# Substitutions in a nanobody against a Haloarculaceae Rec domain

Target, a Rec domain from Haloarculaceae: MADTIAVLLVDEDTDVLELTQTFLELEDDTISVTTETSARDALDRLESESFDCVVSDYSMPSMSGIEFLQEVRDRVPGLPFFFFTGKDREEVETEAGDIEITGHVRKGTGTERYGELADEIRSAVERS

Starting nanobody: QWQLVESGGGLVQAGGSLRLSCTASGFLSEDDLPAWYRQTAGNEREWVAFIFPSGETVYAKSVKGRFTISRDNAKNTVYLQMNSLKPEDTAVYYCATFFEDEDVQKLGAYWGQGTPVTVSS

Here is the predicted structure of the unmutated complex.
Amino acid sequence: MADTIAVLLVDEDTDVLELTQTFLELEDDTISVTTETSARDALDRLESESFDCVVSDYSMPSMSGIEFLQEVRDRVPGLPFFFFTGKDREEVETEAGDIEITGHVRKGTGTERYGELADEIRSAVERS
Amino acid sequence: QWQLVESGGGLVQAGGSLRLSCTASGFLSEDDLPAWYRQTAGNEREWVAFIFPSGETVYAKSVKGRFTISRDNAKNTVYLQMNSLKPEDTAVYYCATFFEDEDVQKLGAYWGQGTPVTVSS
């Protein structure tokens, strides 16, 4: 059987979670997505399950994307972490400062965004 | 204010056809991503079809070759043509559209209220 890439996808909007999970799994049938609507629940999941990658929204109400990134790094150093967000890469990188982000893909309605995200996930997991 | 209204559902015999319509109360942008979902009794809502801004269409495995999604931007309407219907297609069908909200840099969604379809054997 092919190896599964376990992705933890975090976004407060359940509609966005459905769309993103649907297209990631369509782009690559080795990708298996687990969704969470809050950063806190995602951190709890990381403490009890293994994932190959985290994909997160940036603008979340109870814990910002940067706070969440730091919490993930504290728990699983080196875990590939992507922002999938409407916010521009430059803004996110400026706010992150020295904290390493594996990648950034802008949310959209075009098919190319999901293909790009799937390709970046594969590349990052293969390198780790 | 801004809403999606589905119509065209009903009772049909297996092997028959139905055409669902989804009309937006406001302008349906060419850059939006219309979709059809459905919810069968006792199950989670599942995607059925998408039509991308490029015109590319994508279908769930269970409906590919039988269902066709299309859009008529002049009428602010999205369609789902359902042919060769099976009892397994019995569900409440929901129209949705996803959009990029540049003012708040978010991906948003509008949902219709659903239209029931029953396929009898």
């Amino acid at each position: 059987m092919a190896d599964t890439i376990a992705v933890l996808l975090v976004d407060e909007d359940t509609d966005v979670l459905e769309l993103t999970q649907t297209f990631l799994e369509l782009e690559d049938d080795t990708i298996s997505v687990t969704t969470e609507t809050s950063a806190r629940d995602a951190l709890d999941r990381l403490e009890s399950e293994s994932f190959d990658c985290v994909v997160s929204d940036y603008s979340m109400p109870s814990m910002s994307g940067i706070e969440f990134l730091q919490e993930v790094r504290d728990r699983v150093p080196g875990l590939p972490f992507f922002f999938f967000t409407g916010k521009d890469r430059e803004e996110v990188e400026t706010e992150a400062g020295d904290i390493e982000i594996t990648g950034h893909v802008r949310k959209g309605t075009g098919t190319e965004r999901y293909g790009e995200l799937a390709d970046e996930i594969r590349s990052a997991v293969e390198r780790s | 204010q801004w809403q999606l209204v589905e119509s065209g559902g009903g009772l049909v015999q297996a092997g028959g056809s139905l055409r669902l319509s989804c009309t937006a109360s406001g302008f349906l942008s060419e850059d939006d991503l219309p979709a059809w979902y459905r919810q069968t009794a006792g199950n989670e809502r599942e995607w059925v079809a998408f039509i991308f801004p490029s015109g590319e269409t994508v279908y769930a495995k269970s409906v590919k070759g039988r269902f066709t999604i299309s859009r008529d931007n002049a009428k602010n309407t999205v369609y789902l043509q359902m042919n060769s219907l099976k009892p397994e297609d019995t569900a409440v069908y929901y129209c949705a559209t996803f959009f990029e909200d540049e003012d708040v840099q978010k991906l948003g969604a509008y949902w219709g209220q659903g239209t029931p379809v029953t396929v009898s054997s």

Residues are numbered sequentially along each chain, not by an antibody scheme. All structures and effects here come from computation rather than experiment.

The site combines the target's helical residues D15, E18, L19, T22, F23 and L26 with loops around G86 and K107 to T109. The nanobody meets the helical face with its framework, F50 and F52 of CDR2, and F98 of CDR3, while CDR1 and other CDR3 residues reach the loops. Each step alters the current lead, the best design so far, and is compared with it.

## Step 1: E100Y

Let's talk about E100Y. It leaves predicted binding about the same. In CDR3, glutamate rests on target G108 and hydrogen-bonds to the T109 backbone. Tyrosine instead bonds to the backbone of target G86 and lies against G86 and K107, apparently an even trade. E100 stays.

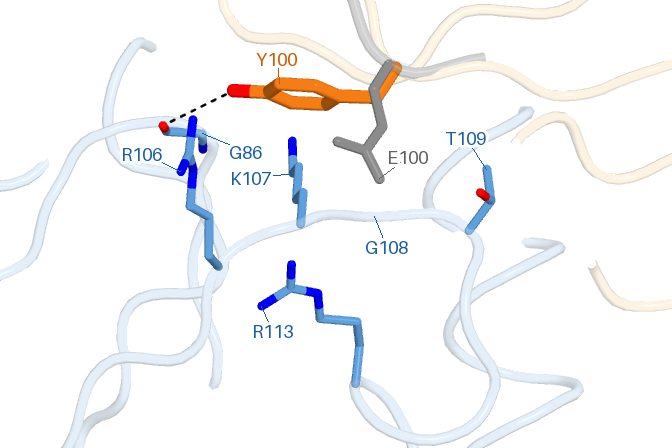
E100Y, with the old side chain in gray, the new one in orange, and target residues including G86, K107, G108 and T109 in blue. In every panel, a dashed line is a polar contact in that particular model; the text follows the consensus of the predictions, so the two can differ.

## Step 2: E102L

A note on E102L: it improves predicted affinity and joins the lead. This CDR3 glutamate has no lasting contact, and leucine only grazes target R106. The benefit may be indirect, since binder Q105 gains a hydrogen bond to target E91.

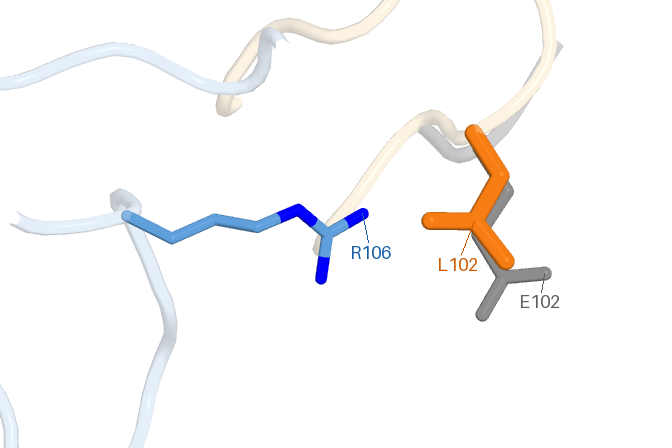
E102L beside target R106.

## Step 3: F98L

The bottom line on F98L is much poorer predicted binding. Phenylalanine sits against target D15 and L19, whereas the leucine variant cannot be placed reliably. A smaller, branched side chain may fail to replace the ring's broad surface.

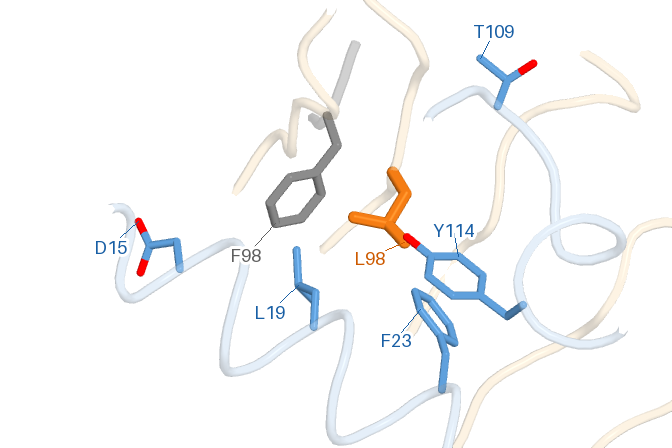
F98L with target D15, L19 and F23.

## Step 4: F98M

The binder now receives F98M, and predicted binding declines. Again no dependable pose emerges. Methionine is nonpolar and flexible, which suggests that hydrophobicity alone is not enough against target D15 and L19. F98 stays.

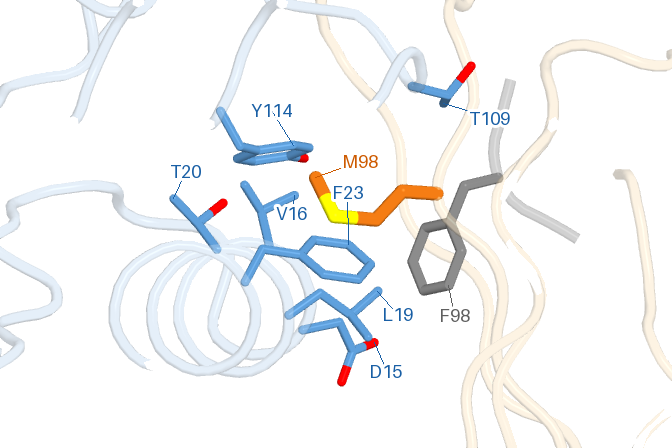
F98M with target D15, V16, L19 and F23.

## Step 5: P53Q/Q105L

Here P53Q/Q105L is examined. Modelled binding is diminished, and the pair is dropped. In CDR2, glutamine loses proline's contact with target T109. In CDR3, leucine still touches target G86 but gives up the backbone hydrogen bond there, the contact with K87 and the hydrogen bond to E91, which a nonpolar side chain cannot make. Either substitution could be responsible.

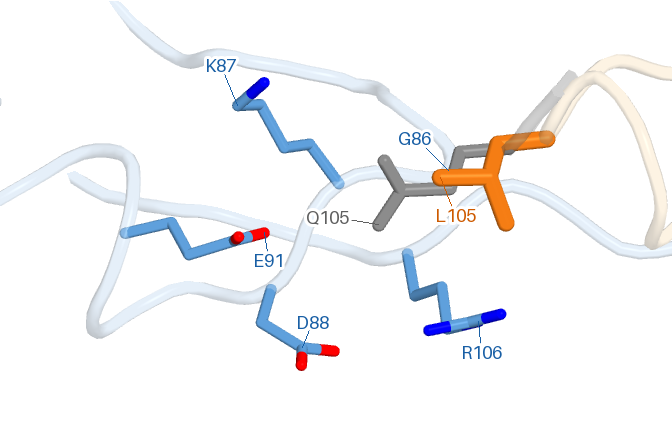
Q105L with target G86, K87 and E91.

## Step 6: K106E

Let's turn to K106E. It helps predicted binding and is kept. This CDR3 lysine forms a salt bridge with target D57 and a hydrogen bond to the S59 backbone. Glutamate pairs with target K107 instead, but also approaches the like charges of D11 and D57, so the contacts do not fully explain the gain.

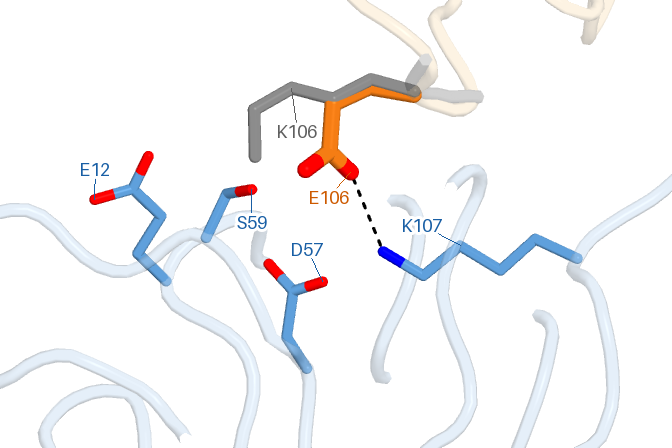
K106E with target D57, S59 and K107.

## Step 7: A109V

As for A109V, it raises predicted affinity and is carried forward. Both CDR3 side chains rest on target D15, and the larger valine may fill the space better. The gain comes although binder Y37 loses contact with target E18, and binder L107 with target K107.

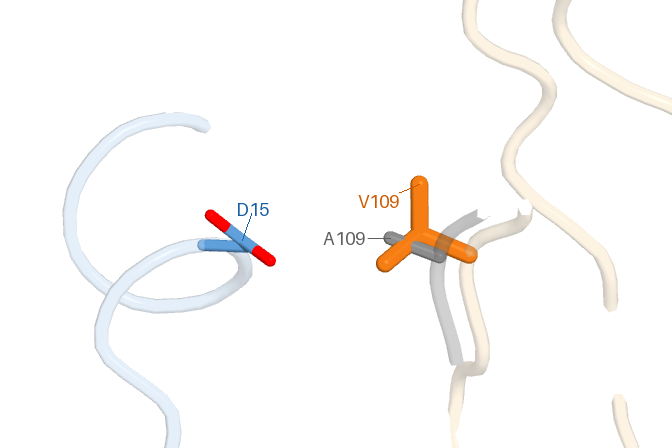
A109V beside target D15.

## Step 8: F98V/E100R

The verdict on F98V/E100R is far poorer computed binding, so the lead stands. The nanobody adopts a different pose. Its residue 98 moves from target D15 and L19 to F23 and T111, while its residue 100 leaves target G108 to hydrogen-bond with the L26 backbone. Ring removal and charge reversal arrive together, so their effects cannot be separated.

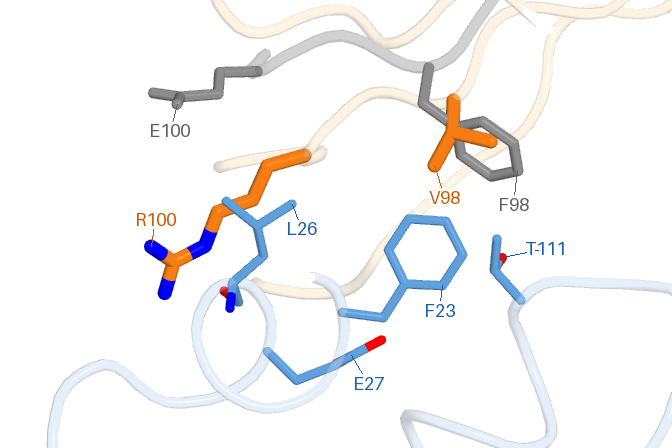
F98V/E100R, with the old binder overlaid on the new pose, near target F23, L26, E27 and T111.

## Step 9: D31L/F52Y

The change D31L/F52Y is made, and predicted binding falls sharply. In CDR1, residue 31 loses its backbone hydrogen bond to target T109. In CDR2, tyrosine retains target F23 and T111 but not T109 or G110. Binder P53 also leaves target T109, suggesting that the pair loosens the hold on this loop. Neither is kept.

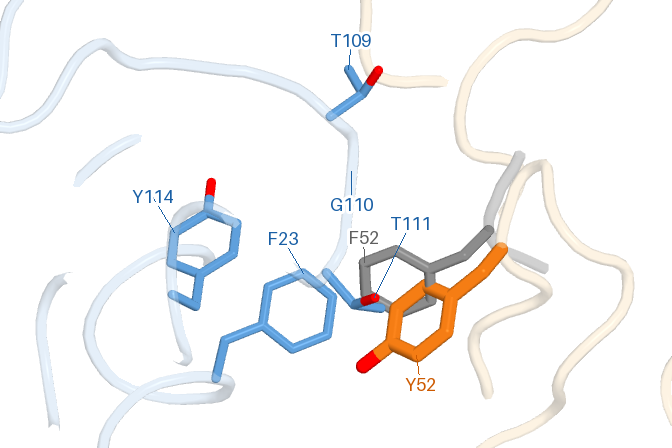
F52Y with target F23, T109, G110 and T111.

## Step 10: Q105E

Next Q105E is examined. Modelled binding is essentially unaffected. The similarly shaped glutamate still lies against target G86 and K87. It adds a salt bridge with K87 but sits near the negative target E91, and these effects may cancel. Q105 stays.

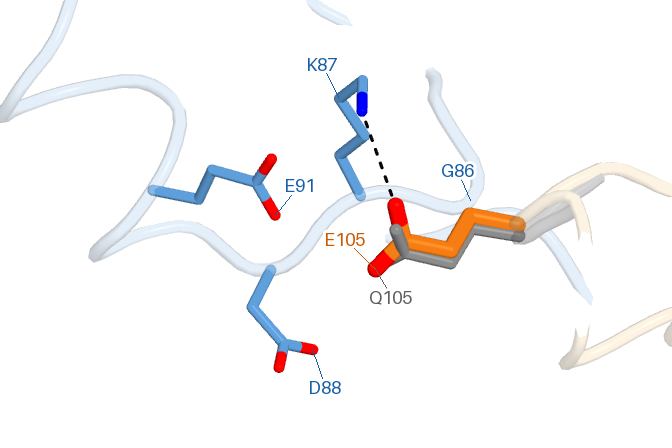
Q105E with target G86, K87 and E91.

## Step 11: F50N/G108K

Let's consider F50N/G108K. The pair helps predicted binding, and both enter the lead. Asparagine in CDR2 keeps contact with target F23 but loses L19, while binder position 108 in CDR3 has no stable contact before or after. Elsewhere, binder L107 regains target K107, and binder E106 is no longer near target D57. The gain may reflect this CDR3 adjustment, but neither substitution can be credited alone.

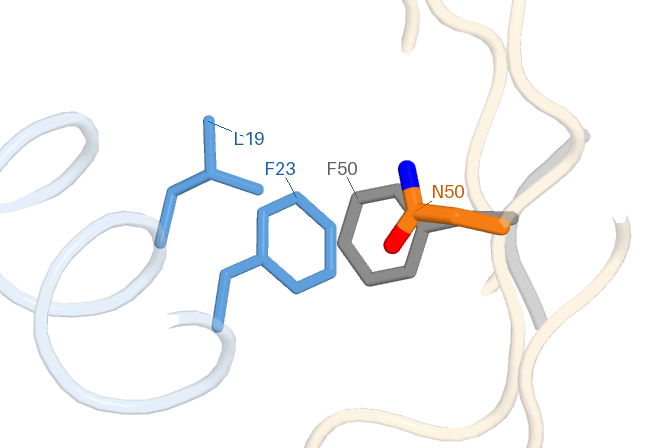
F50N with target L19 and F23.

## Step 12: P53Y

A note on P53Y: it greatly weakens predicted affinity. Proline rests on target T109, whereas tyrosine finds no lasting partner. Binder E30 and F52 pick up contacts with that threonine without making up the loss. Proline's compact, rigid ring may help shape CDR2, and it stays.

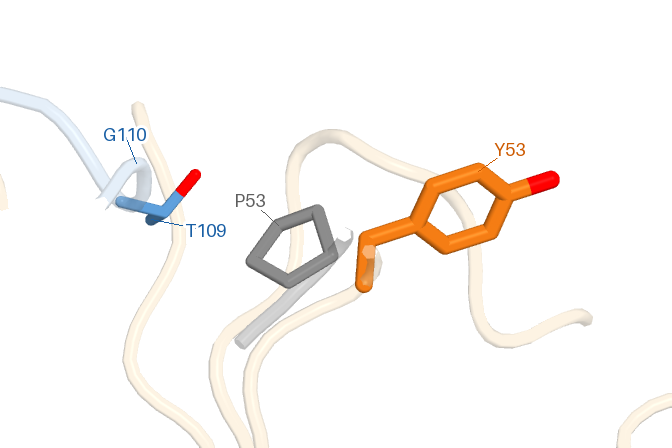
P53Y with target T109 and G110.

## Step 13: Q105Y

The bottom line on Q105Y is poorer predicted binding. Glutamine touches target K87 and hydrogen-bonds to E91, while tyrosine settles on G86 with a backbone hydrogen bond. Binder L107 loses target V16 and K107, and binder E106 pairs with target K107 but nears D11 and D57. The bulky ring seems to disturb its CDR3 neighbors and is not kept.

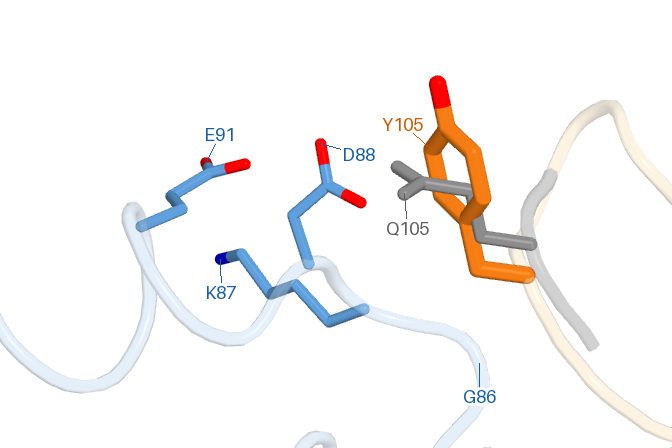
Q105Y with target G86, K87 and E91.

## Step 14: L33S/F52S

The binder receives L33S/F52S, and modelled binding declines steeply. In the lead, L33 of CDR1 covers target L19, F23 and T109, while F52 covers target F23, G110 and T111. With small, polar serines, no reliable pose is found, plausibly because so much nonpolar surface disappears at once. The lead is unchanged.

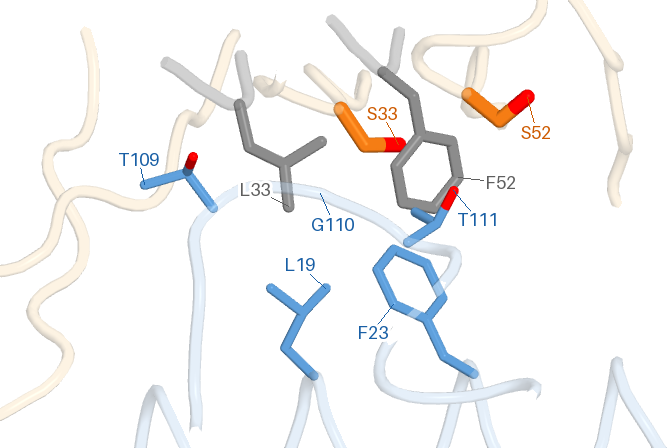
L33S/F52S with target L19, F23, T109, G110 and T111.

## Step 15: F98Y

Here F98Y is examined. Predicted binding is diminished. Tyrosine keeps the ring's contacts with target D15 and L19, but binder L107 loses target V16. The added hydroxyl may be hard to accommodate in a spot that closely fits phenylalanine, which stays.

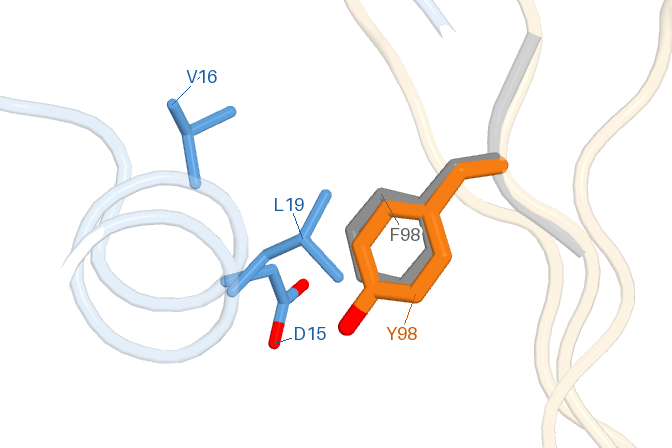
F98Y with target D15, V16 and L19.

## Step 16: D32N/Q105Y

Let's look at D32N/Q105Y. It hurts predicted binding and is set aside. CDR1 residue 32 only brushes target T109 in either form. Tyrosine lies against target G86 and K87 but lacks glutamine's bond to E91, and binder L107 again loses target V16 and K107. This resembles Q105Y alone, so D32N offers no evident rescue.

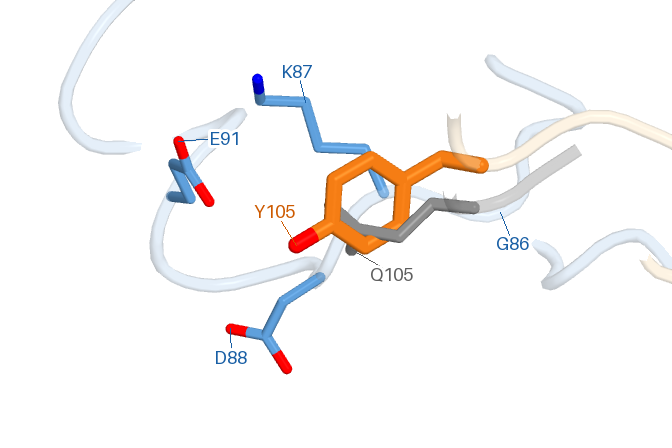
Q105Y with target G86, K87, D88 and E91.

## What the predictions favor

The best design carries F50N/E102L/K106E/G108K/A109V. It has a confidently modelled interface and is predicted to bind far better than the start.

Its sequence: QWQLVESGGGLVQAGGSLRLSCTASGFLSEDDLPAWYRQTAGNEREWVANIFPSGETVYAKSVKGRFTISRDNAKNTVYLQMNSLKPEDTAVYYCATFFEDLDVQELKVYWGQGTPVTVSS

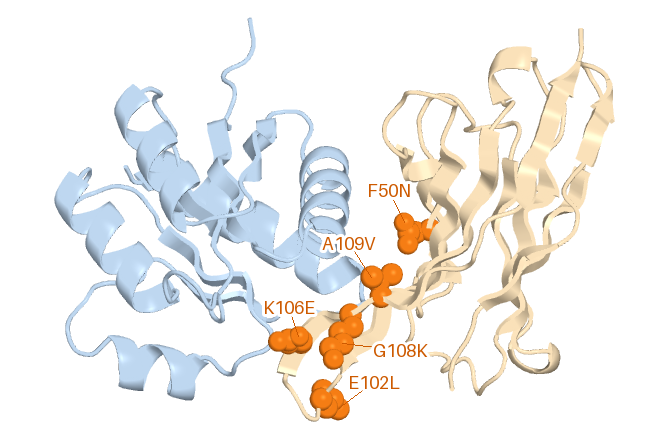
The final complex, with the target in pale blue, the binder in pale orange, and side chains that differ from the start as orange spheres.

Over the target's L19, T22, F23 and L26, the predictions favor a largely nonpolar cover from binder L33, W47, F52 and F98, though asparagine is accepted at 50 alongside G108K. Phenylalanine is preferred at 98 over leucine, methionine and tyrosine. Target D15 takes a salt bridge from binder R45, a hydrogen bond from W111 and contact from position 109, where valine outranks alanine.

At the target's loops, the favored design holds T109 with the binder's D31 backbone, P53 and E100, although tyrosine is tolerated at 100. Binder E100 also pairs with target R106, and binder L107 lies on target V16, K107 and G108. Near target K87 and E91, binder position 105 suits glutamine or glutamate. Leucine at 102 and glutamate at 106 are favored too, without a clear direct contact in the final interface.

The predictions argue against replacing F98, putting tyrosine at 53 or 105, shrinking L33 and F52 together to serine, or pulling CDR1 and CDR2 away from target T109.